Mutations in a minibinder against a DUF1795 protein

The target is the DUF1795 domain-containing protein from Corynebacterium durum.

Target sequence: MGGGAAVWQFPVVFSGWKIGQLDQPGAMQLTNDKGGQYTATQSAYPSPPAPGDRAATQEQTDKWIQDIQSKTTGLQHKTADSTEITASGQPVQMMRTDAEYVGADGQNYRAVVWIRAFTQGTKPGFVSLTYATPTSSFSEEELKGMLEQTKLMNIESSQLNM

Starting binder sequence: ESEVARADRLFEEAVRLLEELTGDPVARKLYRVLRRLFRRFRRARRETGDDDSPEVARLAEDVRNLAFNIFFYADQQGILKTAAQRRAYRRLQ

The two are predicted to dock like this:
């Protein structure tokens, strides 16, 4: 288990949602007919990562925010540590960012992303999980149900905390 | 067993499992995605000529991860029945 890259267990069915676009390796997505997206990604670091998991996680979180800001207007965001994601029943420390913004279509959106980098081991990389919908259809209860079926794999106990 | 041999074997196991889900639109979509990913993996092996390259290794891991999520789906649907299928799923975990 511990020699593999961190990857997602991800639900391919959820009530009211369907498999979305899966064009890129390392990404799995559900979409609904209201413009909602639930996306899990897993990526390798092709160059040495920043020292330590927290610094690398912060770097990837900053890049996510910068990317959203470049494509939207009115971005408001808040980042905090989270233990909502588990691996083998144990909480994995992640950075959670809550964001609200106006998309290119002029609609208000609300998004939550969890990001964690793993800088140790033989396959360094990072993972992300995003739930994004128009604000009017954002549902905490729906997200909680999705999270119950979403877990990280290949995480050693030494990797749980940043 | 090498990462590429494992990806080949897991692809075949996942395809066999998906074929048991006759008439299931989710299984049909998973099959298309799995086949597309596997073709990219095969193409990368041919074009690089190097099964240890980062691109081939990443695609092999992606095939393994998608195969795992197909088995997870089958387990949730109650169709993961044989001892061989359960062993394959445990090895992925």
């Amino acid at each position: 288990m511990g020699g593999g890259a961190a990857v997602w267990q991800f639900p391919v069915v959820f009530s009211g949602w369907k498999i979305g676009q899966l064009d890129q390796p390392g990404a799995m997505q559900l979409t609904n007919d209201k413009g909602g997206q639930y996306t899990a990604t897993q990526s390798a670091y092709p160059s040495p990562p920043a020292p330590g998991d927290r610094a690398a996680t912060q770097e990837q979180t900053d890049k996510w925010i910068q990317d959203i800001q470049s494509k939207t207007t009115g971005l408001q965001h808040k980042t905090a540590d989270s233990t909502e994601i588990t691996a083998s029943g144990q909480p994995v420390q992640m950075m959670r960012t809550d964001a609200e913004y106006v998309g290119a279509d002029g609609q208000n959106y609300r998004a939550v992303v969890w990001i964690r980098a793993f800088t140790q081991g033989t396959k360094p990389g990072f993972v992300s999980l995003t739930y994004a919908t128009p604000t009017s259809s954002f549902s905490e209860e729906e997200l909680k149900g999705m999270l119950e079926q979403t877990k990280l794999m290949n995480i050693e106990s030494s990797q749980l905390n940043m | 067993e090498s990462e590429v041999a494992r990806a080949d074997r897991l692809f075949e196991e996942a395809v066999r499992l998906l074929e048991e889900l006759t008439g299931d639109p989710v299984a049909r979509k998973l099959y298309r995605v799995l086949r597309r990913l596997f073709r990219r993996f095969r193409r990368a092996r041919r074009e690089t000529g190097d099964d240890d390259s980062p691109e081939v290794a990443r695609l092999a891991e992606d095939v393994r991860n998608l195969a795992f999520n197909i088995f997870f789906y089958a387990d949730q649907q109650g169709i993961l029945k044989t001892a061989a299928q359960r062993r394959a799923y445990r090895r992925l975990q």

All structures and effects on binding described here come from computational prediction rather than laboratory measurement.

Where the binder takes phenylalanine in place of both Val26 and Asn65, and tyrosine in place of Phe72, its predicted affinity falls sharply. Originally, Val26 rests against target Val13, and Phe72 against target Gln9 and Phe10. Asn65 touches target Val7 and hydrogen-bonds to target Gln42 and the Trp8 backbone. The mutant cannot be placed reliably. A bulky ring may crowd position 65, but the three effects cannot be separated.

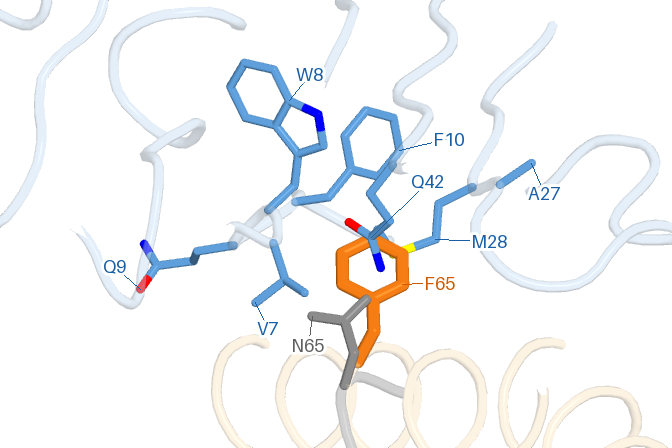
Phenylalanine in place of binder Asn65, overlaid on the earlier pose near target Val7, Trp8 and Gln42, with the old side chain gray, the new one orange and target residues blue. Only one of the repeated predictions is pictured each time, with dashes for its possible hydrogen bonds; the text counts only contacts that most of the models share.

Per the model, binding with histidine in place of Gln76 moves far downward relative to the starting design. The glutamine, on the binder's third helix, hydrogen-bonds to target Gln149. A more rigid histidine might fit poorly there, but its complex is too uncertain to show a cause.

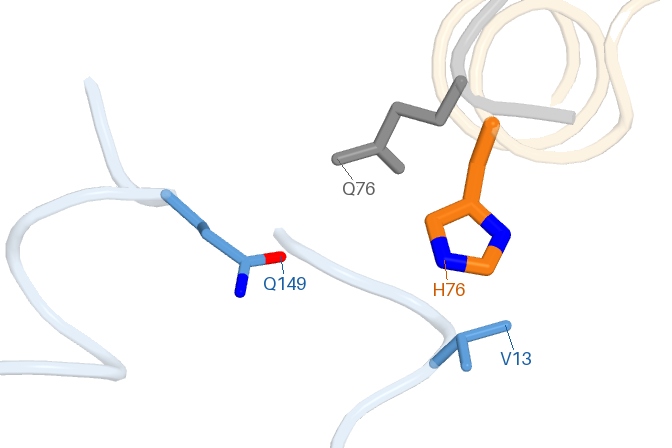
Histidine in place of binder Gln76, with target Val13 and Gln149.

With methionine in place of Val33, the design is predicted to bind more strongly, and it becomes the running best. This second-helix position trades contact with target Leu22 for target Ile19 and Met28, while binder Leu66 also reaches Met28. The longer, flexible side chain probably adapts better to this nonpolar patch.

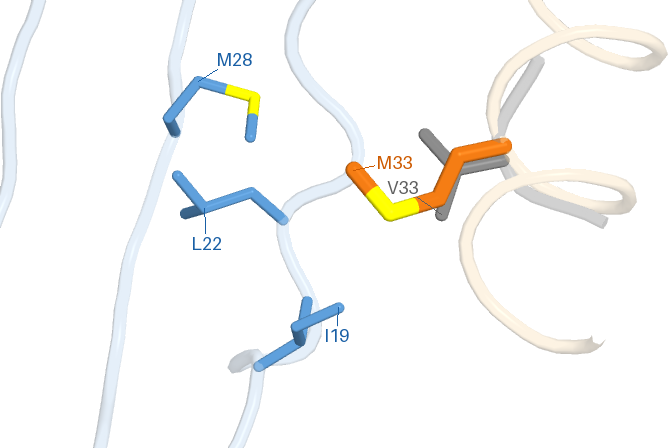
Methionine in place of binder Val33, with target Ile19, Leu22 and Met28.

Predicted binding with arginine in place of Leu37 is better than that of the running best, so the mutation is kept. The leucine, a turn further along the same helix, lies against target Pro25, whereas arginine hydrogen-bonds to the backbone of target Ala27. Binder Arg36 gains contact with target Asp23, binder Glu61 meets target Val7, and binder Asp62 goes from touching target Gly26 to bonding with its backbone. Available backbone oxygens in this region plausibly suit a long hydrogen-bond donor.

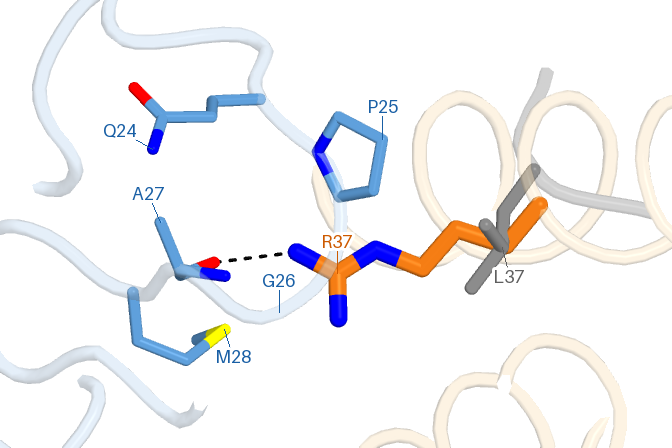
Arginine in place of binder Leu37, with target Pro25, Gly26 and Ala27.

Against the target, glutamate in place of Arg42, phenylalanine in place of Arg58 and leucine in place of Glu61 make for a better predicted binder, and all are carried forward. Binder position 58 shifts from target Ala44 to Pro25, position 61 adds target Ala5 to Val7, and position 42 has no lasting contact either way. Binder Arg37 gains a salt bridge to target Asp23, a bond to the Gln24 backbone and contact with Pro25, though binder Met33 and Arg36 release target Met28 and Asp23, respectively. Extra nonpolar contact and a better-seated arginine may both help, but no single mutation can be credited.

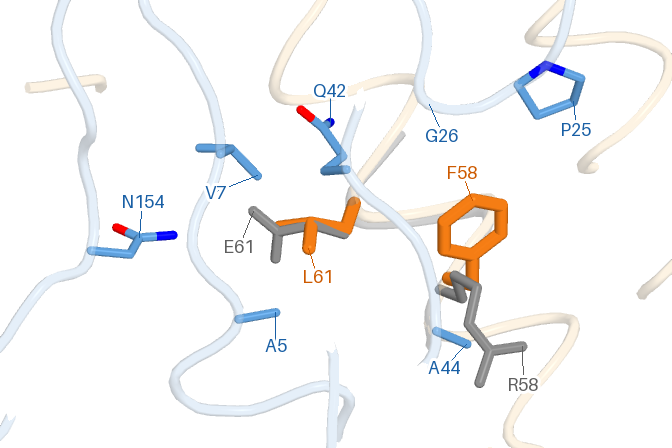
Phenylalanine in place of binder Arg58 and leucine in place of Glu61, with target Ala5, Val7, Pro25 and Ala44.

Where phenylalanine stands in place of Leu66, computed affinity is preserved, and the running best stays. The third-helix leucine has no persistent partner by now. The ring reaches target Met28, but binder Arg37 loses its contact with target Pro25, perhaps offsetting the gain.

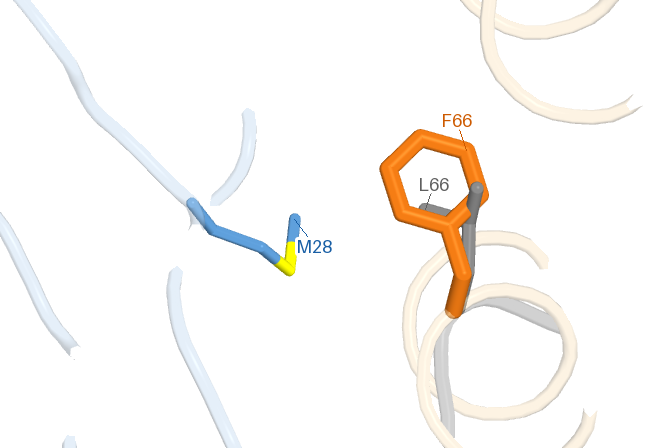
Phenylalanine in place of binder Leu66, with target Met28.

With methionine in place of Asn69, tyrosine in place of Phe72 and alanine in place of Lys81, modelled binding moves downward. Binder Asn69 hydrogen-bonds to the backbone of target Trp8 and Phe10. Methionine still touches target Phe10 and Met28 but gives up those bonds, a likely cost. Binder Tyr72 keeps target Gln9 and loses Phe10, while loop position 81 stays out of steady contact.

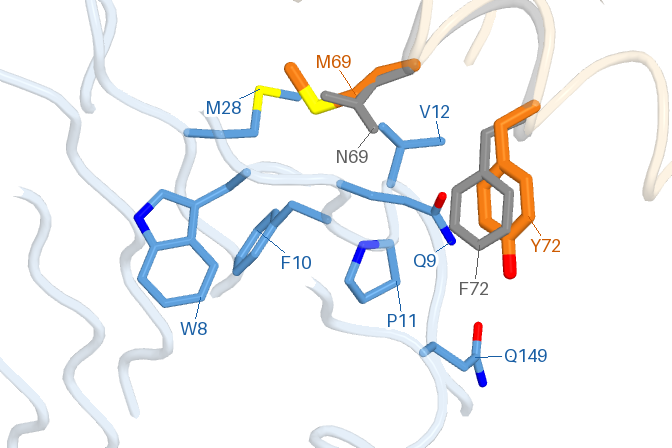
Methionine in place of binder Asn69 and tyrosine in place of Phe72, with target Trp8, Gln9, Phe10 and Met28.

A mutant with leucine in place of Lys29, lysine in place of Pro54 and phenylalanine in place of Asn69 is predicted to bind far more weakly than the running best. Beforehand, binder Lys29 leans on target Ile19 and Pro54 has no regular partner. No dependable complex emerges, so the ring's inability to make Asn69's backbone bonds is only a possible cause.

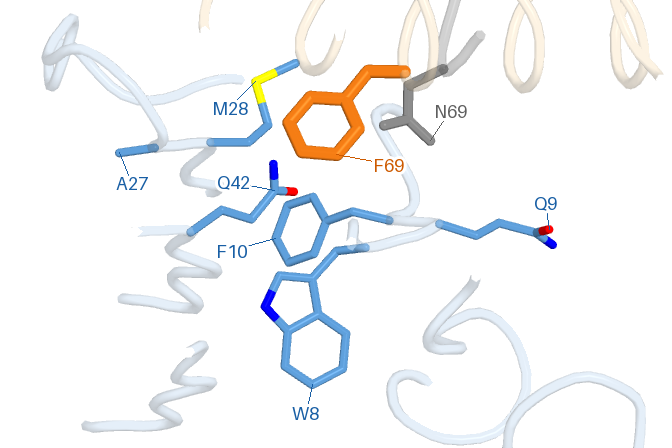
Phenylalanine in place of binder Asn69, with target Trp8, Gln9 and Phe10.

Expected binding with histidine in place of Arg64 is on par with that of the running best, which is retained. The third-helix arginine only grazes target Asn154 and histidine holds no contact, suggesting a peripheral position.

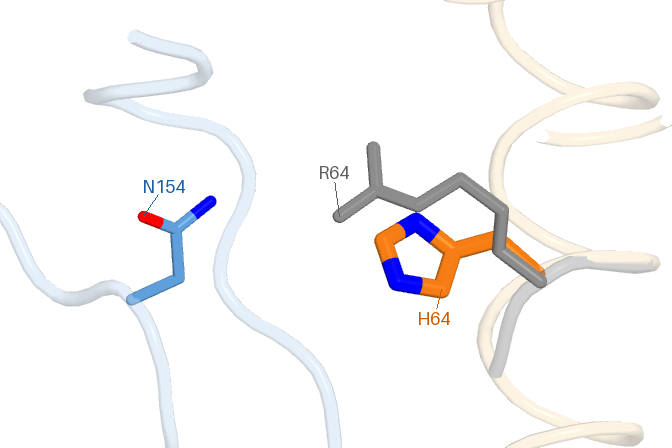
Histidine in place of binder Arg64, with target Asn154.

Methionine in place of both Leu30 and Phe72, with arginine in place of Gln76, makes for a worse predicted binder. Position 30 keeps target Val12 but loses Ile19, and position 72 keeps target Gln9 but loses Phe10. Binder Asn69 also stops nestling against Phe10. Arginine hydrogen-bonds to target Gln149, which the glutamine now only brushes, but that apparently does not repay the thinner nonpolar contact.

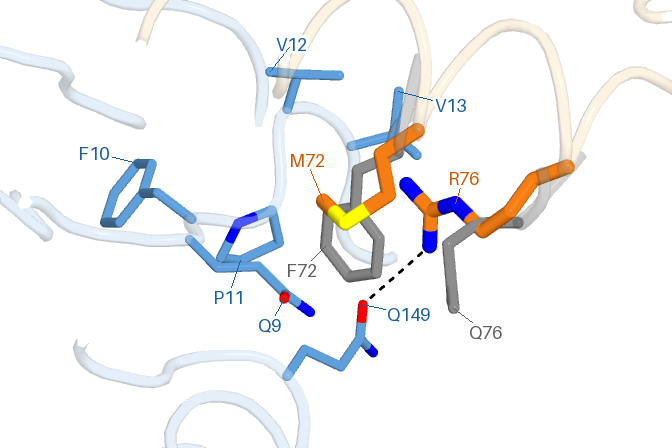
Methionine in place of binder Phe72 and arginine in place of Gln76, with target Gln9, Phe10 and Gln149.

Where the binder has tyrosine in place of Met33, aspartate in place of Pro54 and isoleucine in place of Phe68, predicted affinity drops steeply. Met33 by now merely skims target Asp23, while tyrosine presses on target Leu22 and Asp23. Aspartate forms a salt bridge with target Lys123, and isoleucine keeps target Met153 but swaps Gln9 for Val7. Binder Arg37 picks up the backbone of target Leu22 and loses Asp23, Gln24 and Pro25. The tyrosine may displace that arginine, costing more than the new contacts supply.

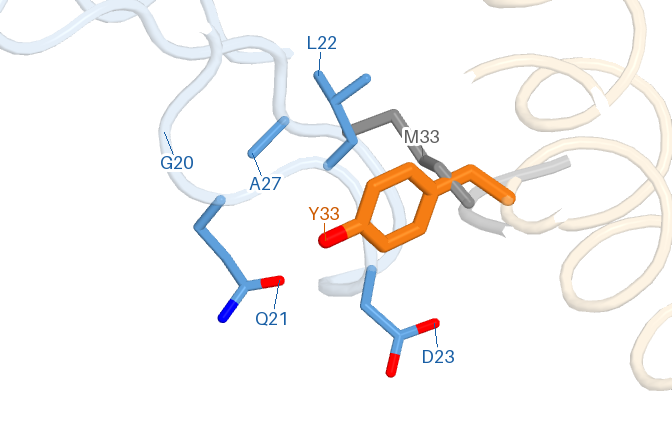
Tyrosine in place of binder Met33, with target Leu22, Asp23 and Ala27.

Per the model, serine in place of Gln93 moves binding neither up nor down, and it is not kept. Neither side chain at the binder's C-terminus steadily engages the target.

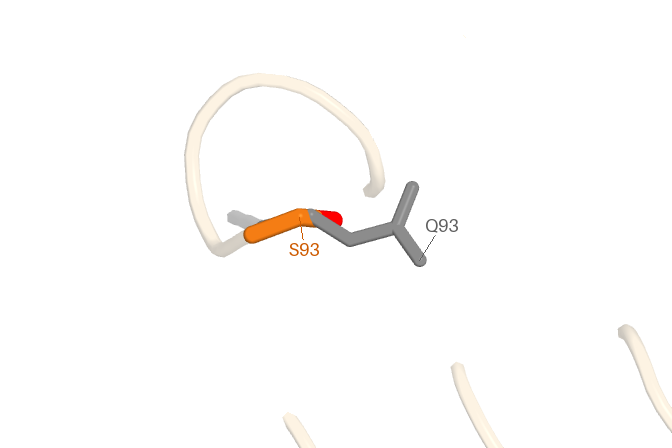
Serine in place of binder Gln93, with no target residue near enough to draw.

With glycine in place of Arg37, alanine in place of Asn65 and tryptophan in place of Gln77, the mutant is expected to bind more weakly than the running best. Glycine forfeits all of the arginine's contacts, although binder Arg40 takes up a salt bridge to target Asp23. Alanine retains target Val7 without the asparagine's hydrogen bonds, and position 77 only grazes target Val13 either way. The lost polar contacts probably contribute, and glycine may also loosen the helix.

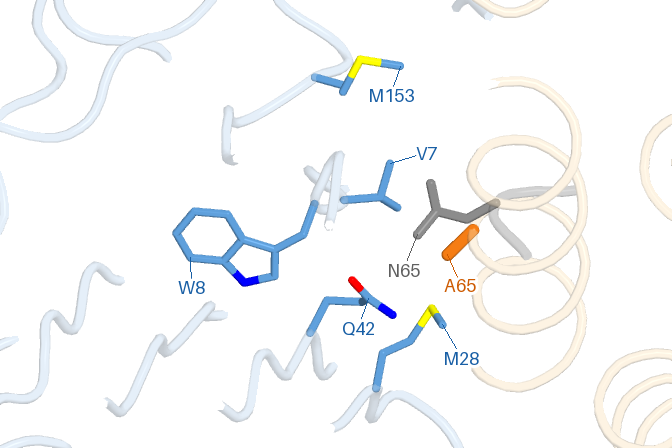
Alanine in place of binder Asn65, with target Val7, Trp8 and Gln42.

Computed binding with valine in place of Asn65 is about level with that of the running best, so asparagine stays. Valine sits against target Val7 and Gln42 without hydrogen bonds, suggesting that a compact nonpolar fit can substitute for them. Binder Arg37 loses target Asp23, Gln24 and Pro25, while binder Arg36 and Arg40 engage Asp23, possibly compensating.

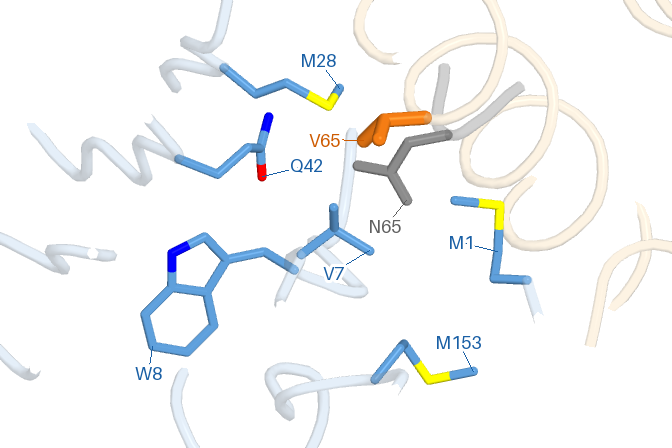
Valine in place of binder Asn65, with target Val7, Trp8 and Gln42.

Leucine in place of both Pro54 and Tyr73, with lysine in place of Leu59, makes for a much worse binder in the prediction. In the running best, Leu59 covers target Pro25, Tyr73 covers target Val12 and Val13, and Pro54 is unengaged. The mutant's placement is unresolved, though adding charge at one nonpolar contact and shrinking another could both hurt.

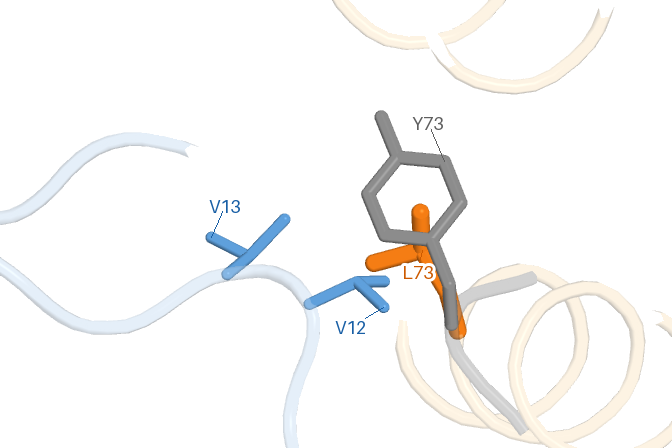
Leucine in place of binder Tyr73, with target Val12 and Val13.

Where the binder carries valine in place of Phe68, glutamine in place of Asn69 and isoleucine in place of Gln77, modelled affinity falls a long way. Valine keeps target Met153 but loses Gln9, and isoleucine loses a faint touch on target Val13. Glutamine preserves the backbone bonds to target Trp8 and Phe10, yet no longer lies against Gln9 or Met28. Binder Asn65 also loses its bond to Trp8. Close fit around these bonds seems to matter too.

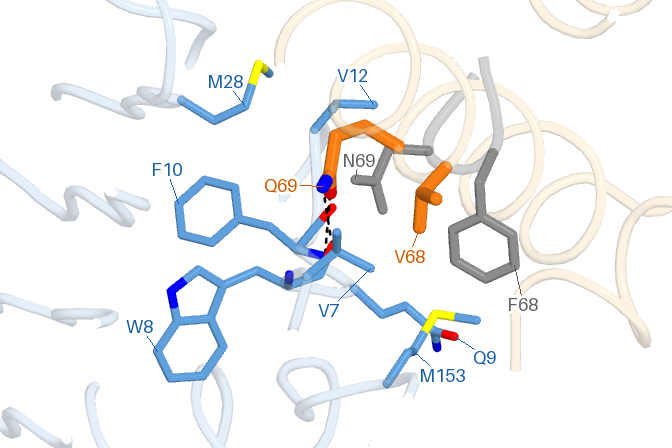
Glutamine in place of binder Asn69 and valine in place of Phe68, with target Trp8, Gln9, Phe10 and Met153.

With glutamate in place of Lys29, valine in place of Ala60 and alanine in place of Asn65, predicted binding moves downward. Glutamate scarcely reaches target Ile19, where lysine rests, and position 60 remains unengaged. Alanine again drops the bonds to target Trp8 and Gln42, and binder Asn69 loses target Met28. Alanine may be too small to compensate as valine does, though it is never tested alone.

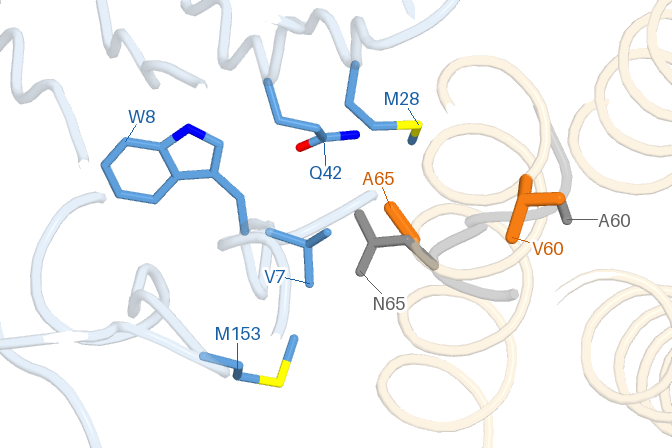
Alanine in place of binder Asn65 and valine in place of Ala60, with target Val7, Trp8, Met28 and Gln42.

The best design overall carries Met33, Arg37, Glu42, Phe58 and Leu61. It is predicted to bind far better than the start, with a confidently modelled interface.

Final binder sequence: ESEVARADRLFEEAVRLLEELTGDPVARKLYRMLRRRFRRFERARRETGDDDSPEVAFLALDVRNLAFNIFFYADQQGILKTAAQRRAYRRLQ

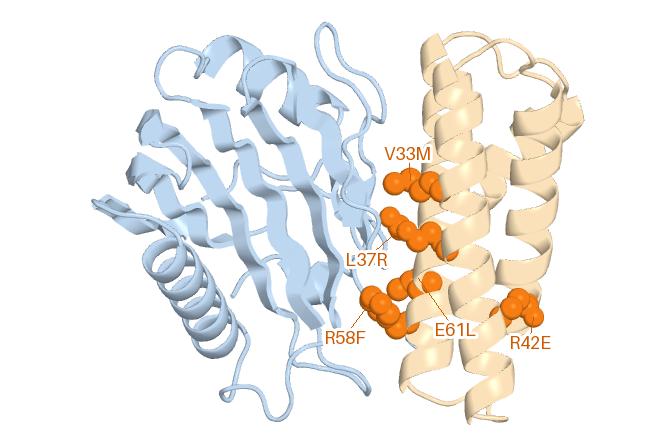
The whole final complex, with the target pale blue, the binder pale orange and side chains that differ from the start as orange spheres.

The predictions favor a binder that hydrogen-bonds to the target's backbone and surrounds those bonds with nonpolar contact. On the third helix, that means a short amide, Asn69, facing target Trp8 and Phe10, beside aromatic side chains: Phe68 on target Gln9 and Met153, Phe72 on target Gln9 and Phe10, and Tyr73 on target Val12 and Val13. Every mutant altering these positions fares worse, though always with other mutations present. Binder position 65 accepts asparagine or valine.

Around the target's Asp23 to Ala27 stretch, the predictions favor arginine at binder position 37, supported by binder Arg36, Arg40 and Asp62. Nonpolar binder residues complete the fit, with Phe58 and Leu59 on target Pro25, Leu61 on target Ala5 and Val7, Val26 on target Val13, and Leu30 on target Val12 and Ile19, which binder Lys29 also touches. Methionine is favored over valine at binder position 33, although its initial contacts do not persist.

The clearest single mutation to avoid is histidine in place of binder Gln76. Combined mutants also argue against rings at binder positions 33, 65 and 69, alanine at 65, glycine at 37 and lysine at 59. An added contact does not by itself improve predicted binding, so each should be weighed against what its neighbors lose.